# Side-chain substitutions in a minibinder for a NifU domain protein

The target was the NIF system FeS cluster assembly NifU N-terminal domain-containing protein from Candidatus Azambacteria.

Target sequence: MLTFNLLGGGIDHYDCPQNIGILDKNDPTIGVGKVVDSGCGDKTALYLKITEKECYVCEGTGRIEKEENVFEDSNSFDESSIICPRCEGRKTPETIVDARFETNGCKFIVAGFSWASEWLKGKTIAEARKLKTTAIVRALRFGPDKLHCAVLVKCAVNLALKSYLMK

Starting binder sequence: QIFLEEEFGDFDELPDTRIAKVKDDDVEAVAIYNEKENTVIIAYFLDNEIYVPYYTIEEGEIDYDALKQIVLDEVEN

Predicted structure:
């Protein structure tokens, strides 16, 4: 299944939101992030299923080879590998394999969480924490009056990750 | 027992904004002030949820200390 940012002709997160639903919060692999739009009282719950997955960059070894170490001459600097920059040596980093959300919020909240839930699939915990508010704003073309929607999404992601890590 | 990490992430990449982070005793919050719109967005942690109030302020100049005080007032009330 091909997924990508709707503004490039892909999923229309406003008209065709993805991943509406819930996951079992009692499952130890599920993290839950609950956020409240205090302007209107609307509530959203984000559910992330996280399991260990082999890092595709290092193929589970935790290290990658340096390109400049292909020389036959061993008299040069010969450290042949570095810690994998994606998994940071974890080999099978904890990775988001499913993401769902439930909300009574407006279409901007729905679109924001729809986009984020698609973006999060395949991300490690470390990668998910790097989600930028501006990426959400750009993807959904939020105006300044909807920046709080992007803040809600980012906060829900971080809180769901914290929820998982505290189990 | 588990070392807790920051709940809010990083907002310092936003243009035309000032960011105040508050982590003091039991208060965890962030304020995002948009200088062009004179709006403030606050995210604060309470009872295992994050609340996001937002409103327009009439004052045109808000410094860092004022933003921190706005956060503290919002969380403590």
């Amino acid at each position: 299944m091909l997924t990508f940012n709707l503004l490039g002709g892909g999923i229309d997160h406003y008209d065709c939101p993805q991943n509406i639903g819930i996951l079992d919060k009692n499952d130890p692999t599920i993290g839950v992030g609950k956020v409240v739009d205090s302007g209107c009282g609307d509530k959203t719950a984000l559910y992330l299923k996280i399991t260990e997955k082999e890092c595709y960059v290092c193929e589970g070894t935790g290290r990658i080879e340096k390109e400049e170490n292909v020389f036959e001459d061993s008299n040069s600097f010969d450290e042949s590998s570095i810690i994998c920059p994606r998994c940071e040596g974890r080999k099978t980093p904890e990775t988001i394999v499913d993401a769902r959300f439930e909300t009574n919020g407006c279409k901007f909240i729905v679109a924001g969480f729809s986009w984020a839930s698609e973006w999060l699939k395949g991300k490690t915990i470390a990668e998910a924490r790097k989600l930028k508010t501006t990426a959400i704003v750009r993807a959904l073309r939020f105006g300044p009056d909807k920046l709080h929607c992007a803040v809600l999404v980012k906060c829900a992601v971080n809180l769901a990750l914290k929820s998982y890590l505290m189990k | 027992q588990i070392f807790l990490e920051e709940e809010f992430g990083d907002f310092d990449e936003l243009p035309d904004t000032r960011i105040a982070k508050v982590k003091d005793d039991d208060v965890e919050a962030v304020a995002i002030y948009n200088e062009k719109e004179n709006t403030v967005i606050i995210a604060y942690f309470l009872d295992n949820e994050i609340y996001v109030p937002y409103y327009t302020i009439e004052e045109g100049e808000i410094d860092y200390d004022a933003l921190k005080q706005i956060v503290l007032d919002e969380v403590e009330n």

All structures and binding outcomes described here were computed predictions, untested by experiment.

## 1. G9R and A43I

Together, G9R in binder helix 1 and A43I in strand 3 were expected to hurt binding badly. R9 made no lasting contact, while I43 pressed against target V151 and C155, which alanine had only grazed. Elsewhere, binder V52 and Y54 lost their hydrogen bonds to target S38 and D37, respectively. Bulk at position 43 may have wedged the surfaces apart. The starting design remained the template.

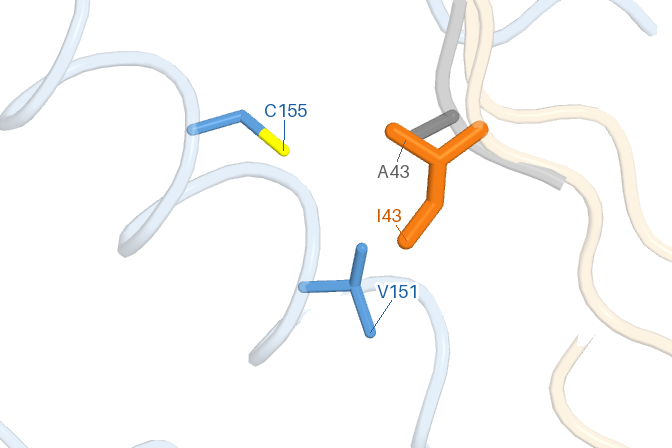
Binder A43I beside target V151 and C155, with the old side chain gray, the new one orange and target residues blue. Here and below, any dashes link polar atoms that lie close in one sampled model; the description keeps to bonds found in a majority of the models.

## 2. F11Y and A43E

Pairing F11Y in helix 1 with A43E was expected to hurt. Tyrosine kept phenylalanine's contacts with target T133 and V151 but lost K154. E43 lay against target C155, plausibly a poor setting for a charge, although either substitution could have been responsible.

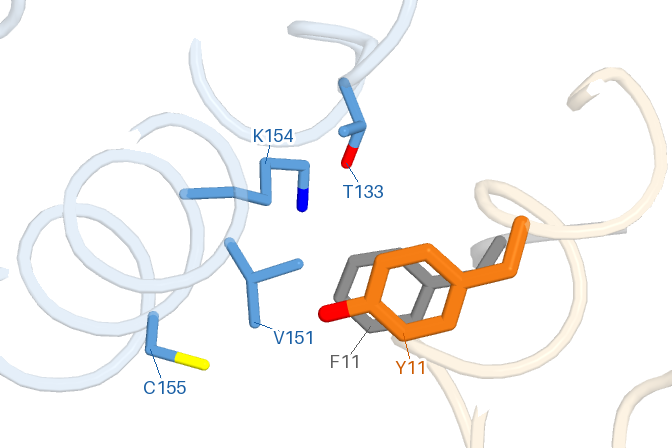
Binder F11Y with target T133, V151, K154 and C155.

## 3. F11L and I41E

This candidate carried F11L and the strand 3 substitution I41E, which were expected to hurt severely. No reliable binding arrangement emerged, so the new contacts were unknown. In the template, I41 had nestled against target L147, H148 and V151, a largely nonpolar patch where burying a carboxylate would probably be costly.

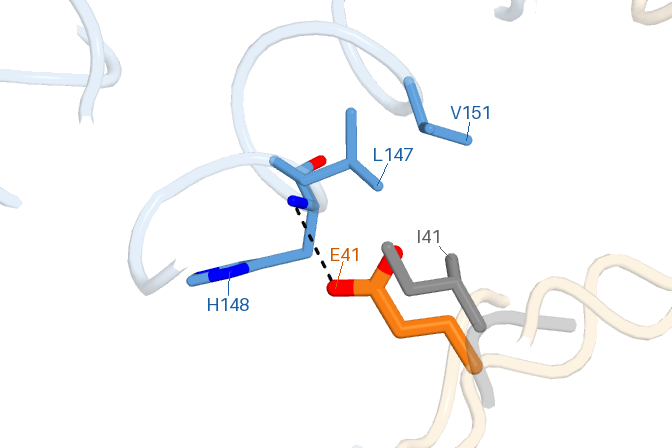
Binder I41E with target L147, H148 and V151.

## 4. G9L and I41N

Combined, G9L and I41N were expected to hurt greatly. L9 only brushed target N158. N41 retained target H148 but gave up L147 and V151, suggesting that even an uncharged polar group replaced isoleucine poorly. New contacts from binder F8 and I32 evidently did not compensate.

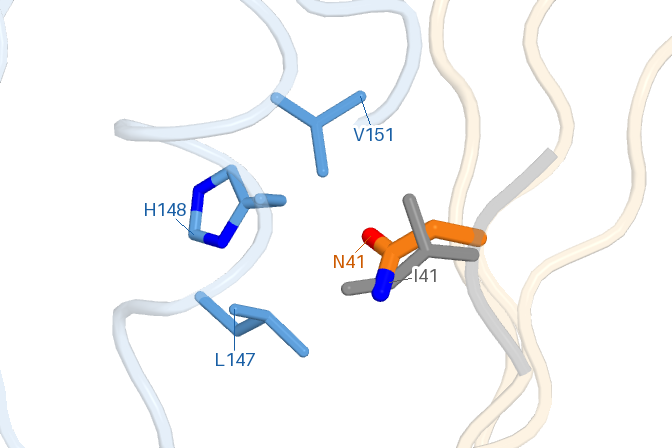
Binder I41N with target L147, H148 and V151.

## 5. E7Q and I50R

The loop substitution E7Q, with I50R in strand 4, was expected to hurt severely, and the binder could not be placed with confidence. Template E7 had formed a salt bridge with target K162, which glutamine could not reproduce. Binder I50 had paired its backbone with target K34 and V36 while resting on C155 and L159, a hydrophobic site that probably suited arginine poorly.

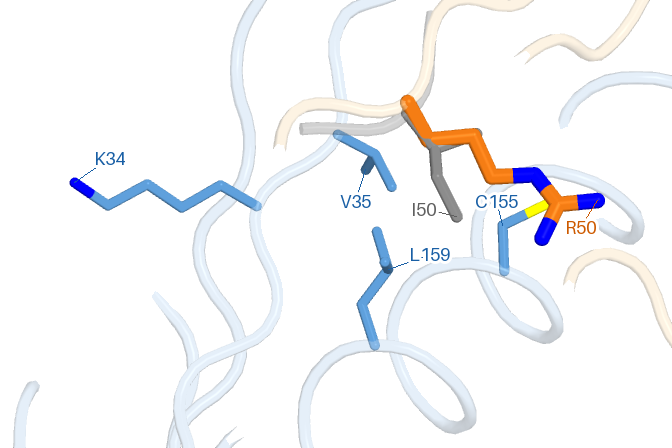
Binder I50R with target K34, V35, C155 and L159.

## 6. E13P and Y51R

Little change in binding was expected from E13P in helix 1 and Y51R in strand 4, and neither was kept. Proline gave up glutamate's hydrogen bonds to target T133 and T134, while arginine preserved the contact with target V36. The lost bonds were either dispensable or offset by gains such as a backbone hydrogen bond from binder F8 to target N158.

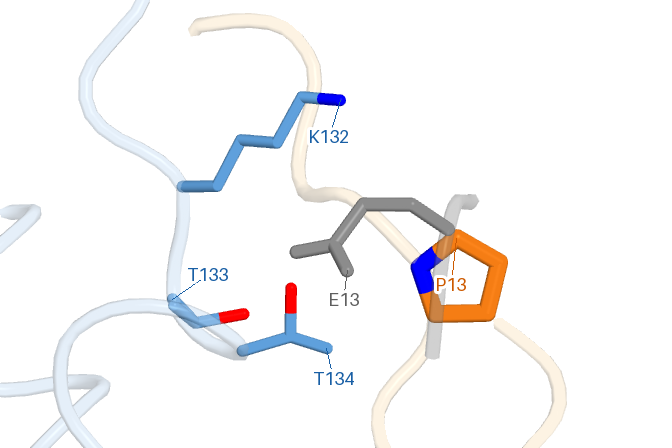
Binder E13P with target K132, T133 and T134.

## 7. G9D and E49R

G9D and the strand 4 substitution E49R were expected neither to help nor to hurt, so the template stood. D9 found no stable partner. R49 lay against target K34 as glutamate had, despite bringing like charges together, which suggested that charge mattered little there.

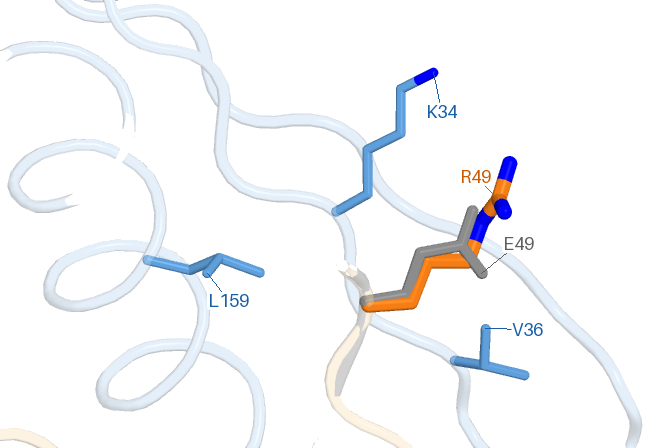
Binder E49R with target K34, V36 and L159.

## 8. E6D and E49I

The loop substitution E6D, together with E49I, was expected to help, and both entered the template. Position 6 had no persistent target contact before or after, and I49 maintained the contact with target K34. Isoleucine favors strands and may have suited the lysine's aliphatic stem, but the contacts neither explained the gain nor assigned it to one substitution.

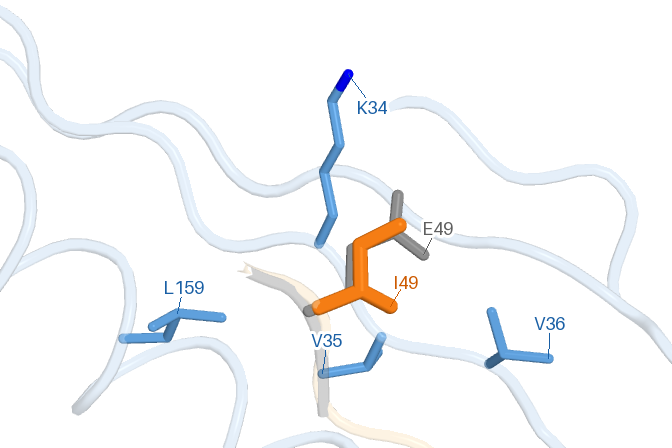
Binder E49I with target K34, V35, V36 and L159.

## 9. I50V and V52A

Shortening two strand 4 side chains through I50V and V52A was expected to hurt badly relative to the new template. V50 preserved isoleucine's partners. A52 still touched target L152 but lost V151 and the backbone hydrogen bond to S38. The valine at position 52 may therefore have helped seat the strand, although a cost from I50V could not be excluded.

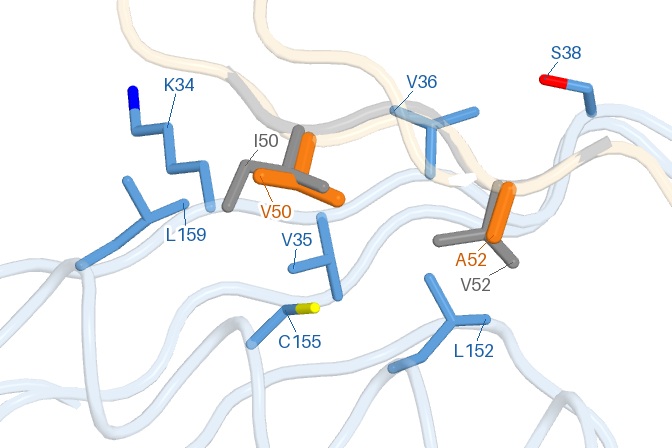
Binder I50V and V52A with target K34, V36, S38, L152, C155 and L159.

## 10. E5A and E37K

Two loop substitutions, E5A and E37K, were expected to leave binding about the same and were not retained. Neither residue at position 5 engaged the target steadily. Lysine at position 37 met target P144 just as glutamate had, so this contact appeared indifferent to the sign of the charge.

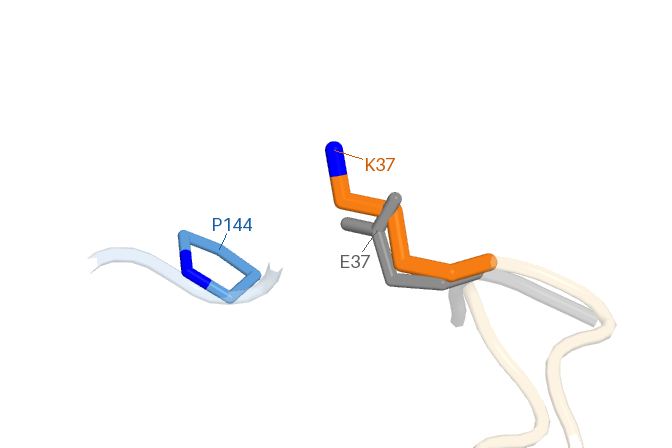
Binder E37K with target P144.

## 11. P15L and A43R

P15L, in the loop after helix 1, and A43R were together expected to hurt greatly. L15 lost proline's faint contact with target T134. R43 lay on target C155, while binder D10 and F11 lost their hold on target K154. As with isoleucine and glutamate, position 43 may have lacked room, though none of these replacements was tested alone.

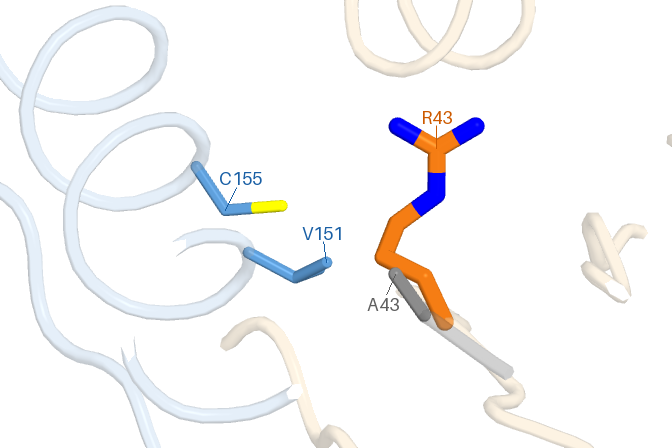
Binder A43R with target V151 and C155.

## 12. F11L and P15Y

The combination of F11L and P15Y was expected to help, and this candidate became the template. The binder shifted on the target. Whereas F11 had touched target V151 and K154, L11 met T133 and L147. Y15 reached target P144 and L147, where proline had merely skimmed T134. Binder I2 gained contacts with target N158 and L159, while the salt bridge from binder E7 to target K162 disappeared.

Fuller hydrophobic coverage around target L147 plausibly contributed, though the two substitutions could not be credited separately. The tolerance of L11 here also pointed toward I41E as the likelier problem in candidate 3.

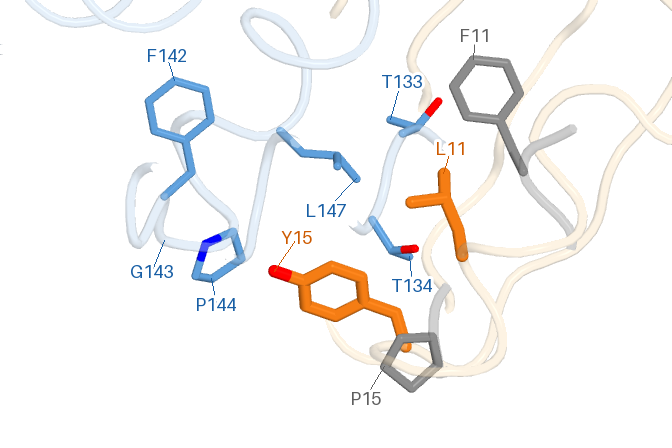
Binder F11L and P15Y near target T133, T134, P144 and L147, with the old binder superimposed on the new pose.

## 13. F3M and T39I

F3M in the N-terminal loop and T39I in strand 3 were expected to hurt substantially. Position 39 made no stable target contact in either form. F3 had rested on target C155, but methionine only grazed N158, and binder I2 and L4 lost contact with target N158 and R129, respectively. The aromatic ring may have anchored the whole segment.

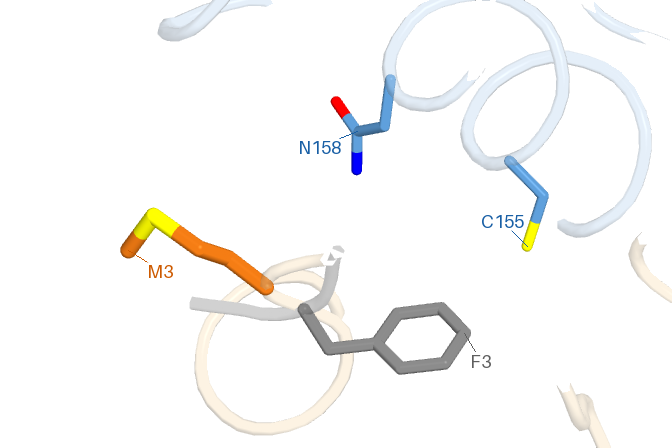
Binder F3M with target C155 and N158.

## 14. F3M and L14E

When joined by L14E in helix 1, F3M was expected to hurt badly. E14 exchanged leucine's hydrophobic contact with target V137 for a salt bridge to R138. M3 again left target C155, and binder I2 and L4 lost the same contacts as before. Any benefit from the ion pair was apparently outweighed.

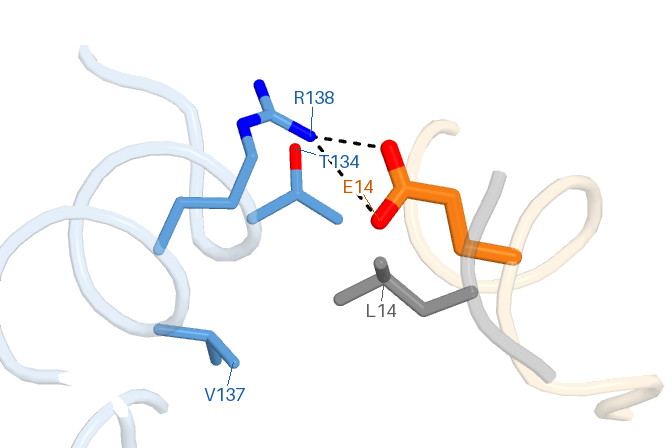
Binder L14E with target T134, V137 and R138.

## 15. F3M and Y54K

This candidate combined F3M with Y54K in strand 5, a pairing expected to hurt severely. M3 settled on target N158, L159 and K162 instead of C155, and binder I2 lost its hydrogen bond. K54 kept target H148 and bonded to the backbone of D145, but forfeited tyrosine's hydrogen bonds to D37 and H148. Three large predicted losses sharing F3M implicated that substitution, leaving the cost of Y54K uncertain.

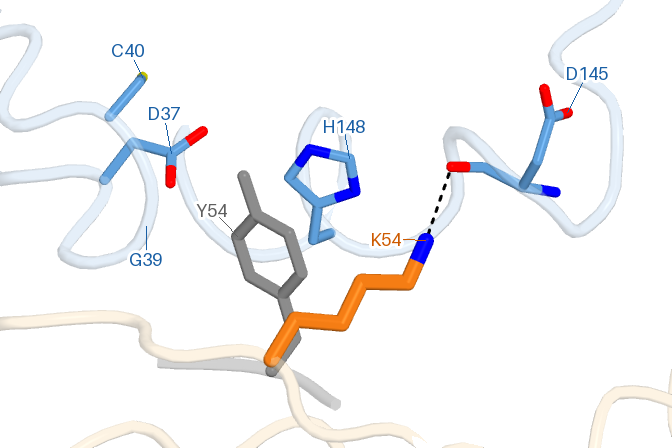
Binder Y54K with target D37, G39, D145 and H148.

## 16. I41Y and Y51H

Introducing I41Y with Y51H was expected to hurt. Y41 kept target L147 and H148 but lost V151, and H51 only skimmed target V36, on which tyrosine had rested. A branched aliphatic side chain seemed to fit position 41 better than a ring, though both substitutions may have contributed.

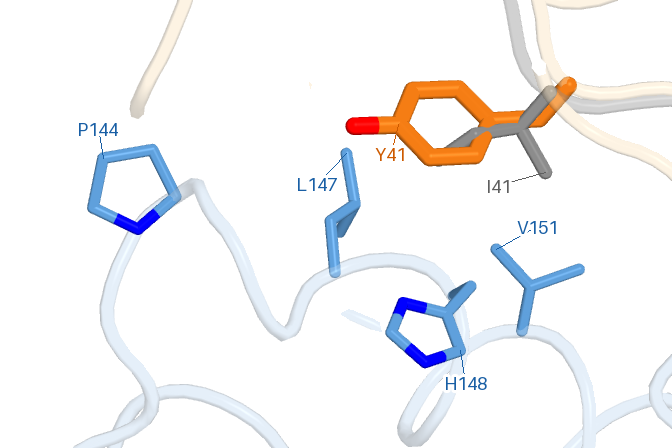
Binder I41Y with target P144, L147, H148 and V151.

## The resulting design and the target's preferences

Candidate 12 had the best predicted binding overall and a confidently modelled interface. It differed from the start by E6D, F11L, P15Y and E49I.

Final binder sequence: QIFLEDEFGDLDELYDTRIAKVKDDDVEAVAIYNEKENTVIIAYFLDNIIYVPYYTIEEGEIDYDALKQIVLDEVEN

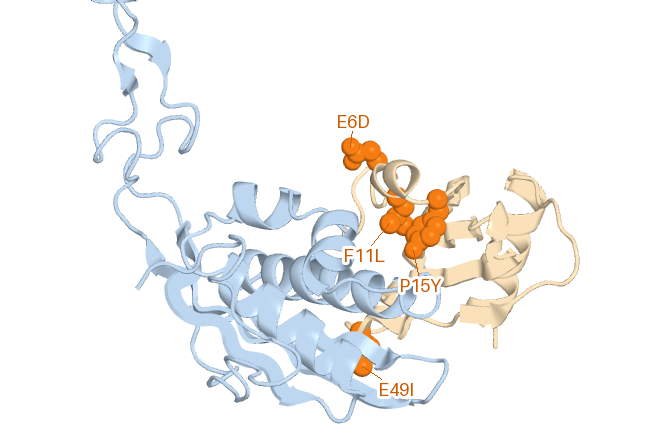
The whole final complex, with the target pale blue, the binder pale orange and side chains that differ from the start as orange spheres.

The predictions favored a binder strand paired with the backbone of target K34, V36 and S38, with branched hydrophobic residues at binder positions 41, 50 and 52 covering the target helix from L147 to L159. Around this core, they favored binder F3 on target C155, and binder L11 with Y15 around target L147. The best design also kept a small alanine at position 43, and its Y54 hydrogen-bonded to target D37 and H148.

Binder positions 37 and 49 appeared tolerant of charge reversal. Although substitutions always came in pairs, the predictions argued against polar or aromatic replacements at 41, larger side chains at 43, arginine at 50, trimming 50 and 52 together, and methionine at 3.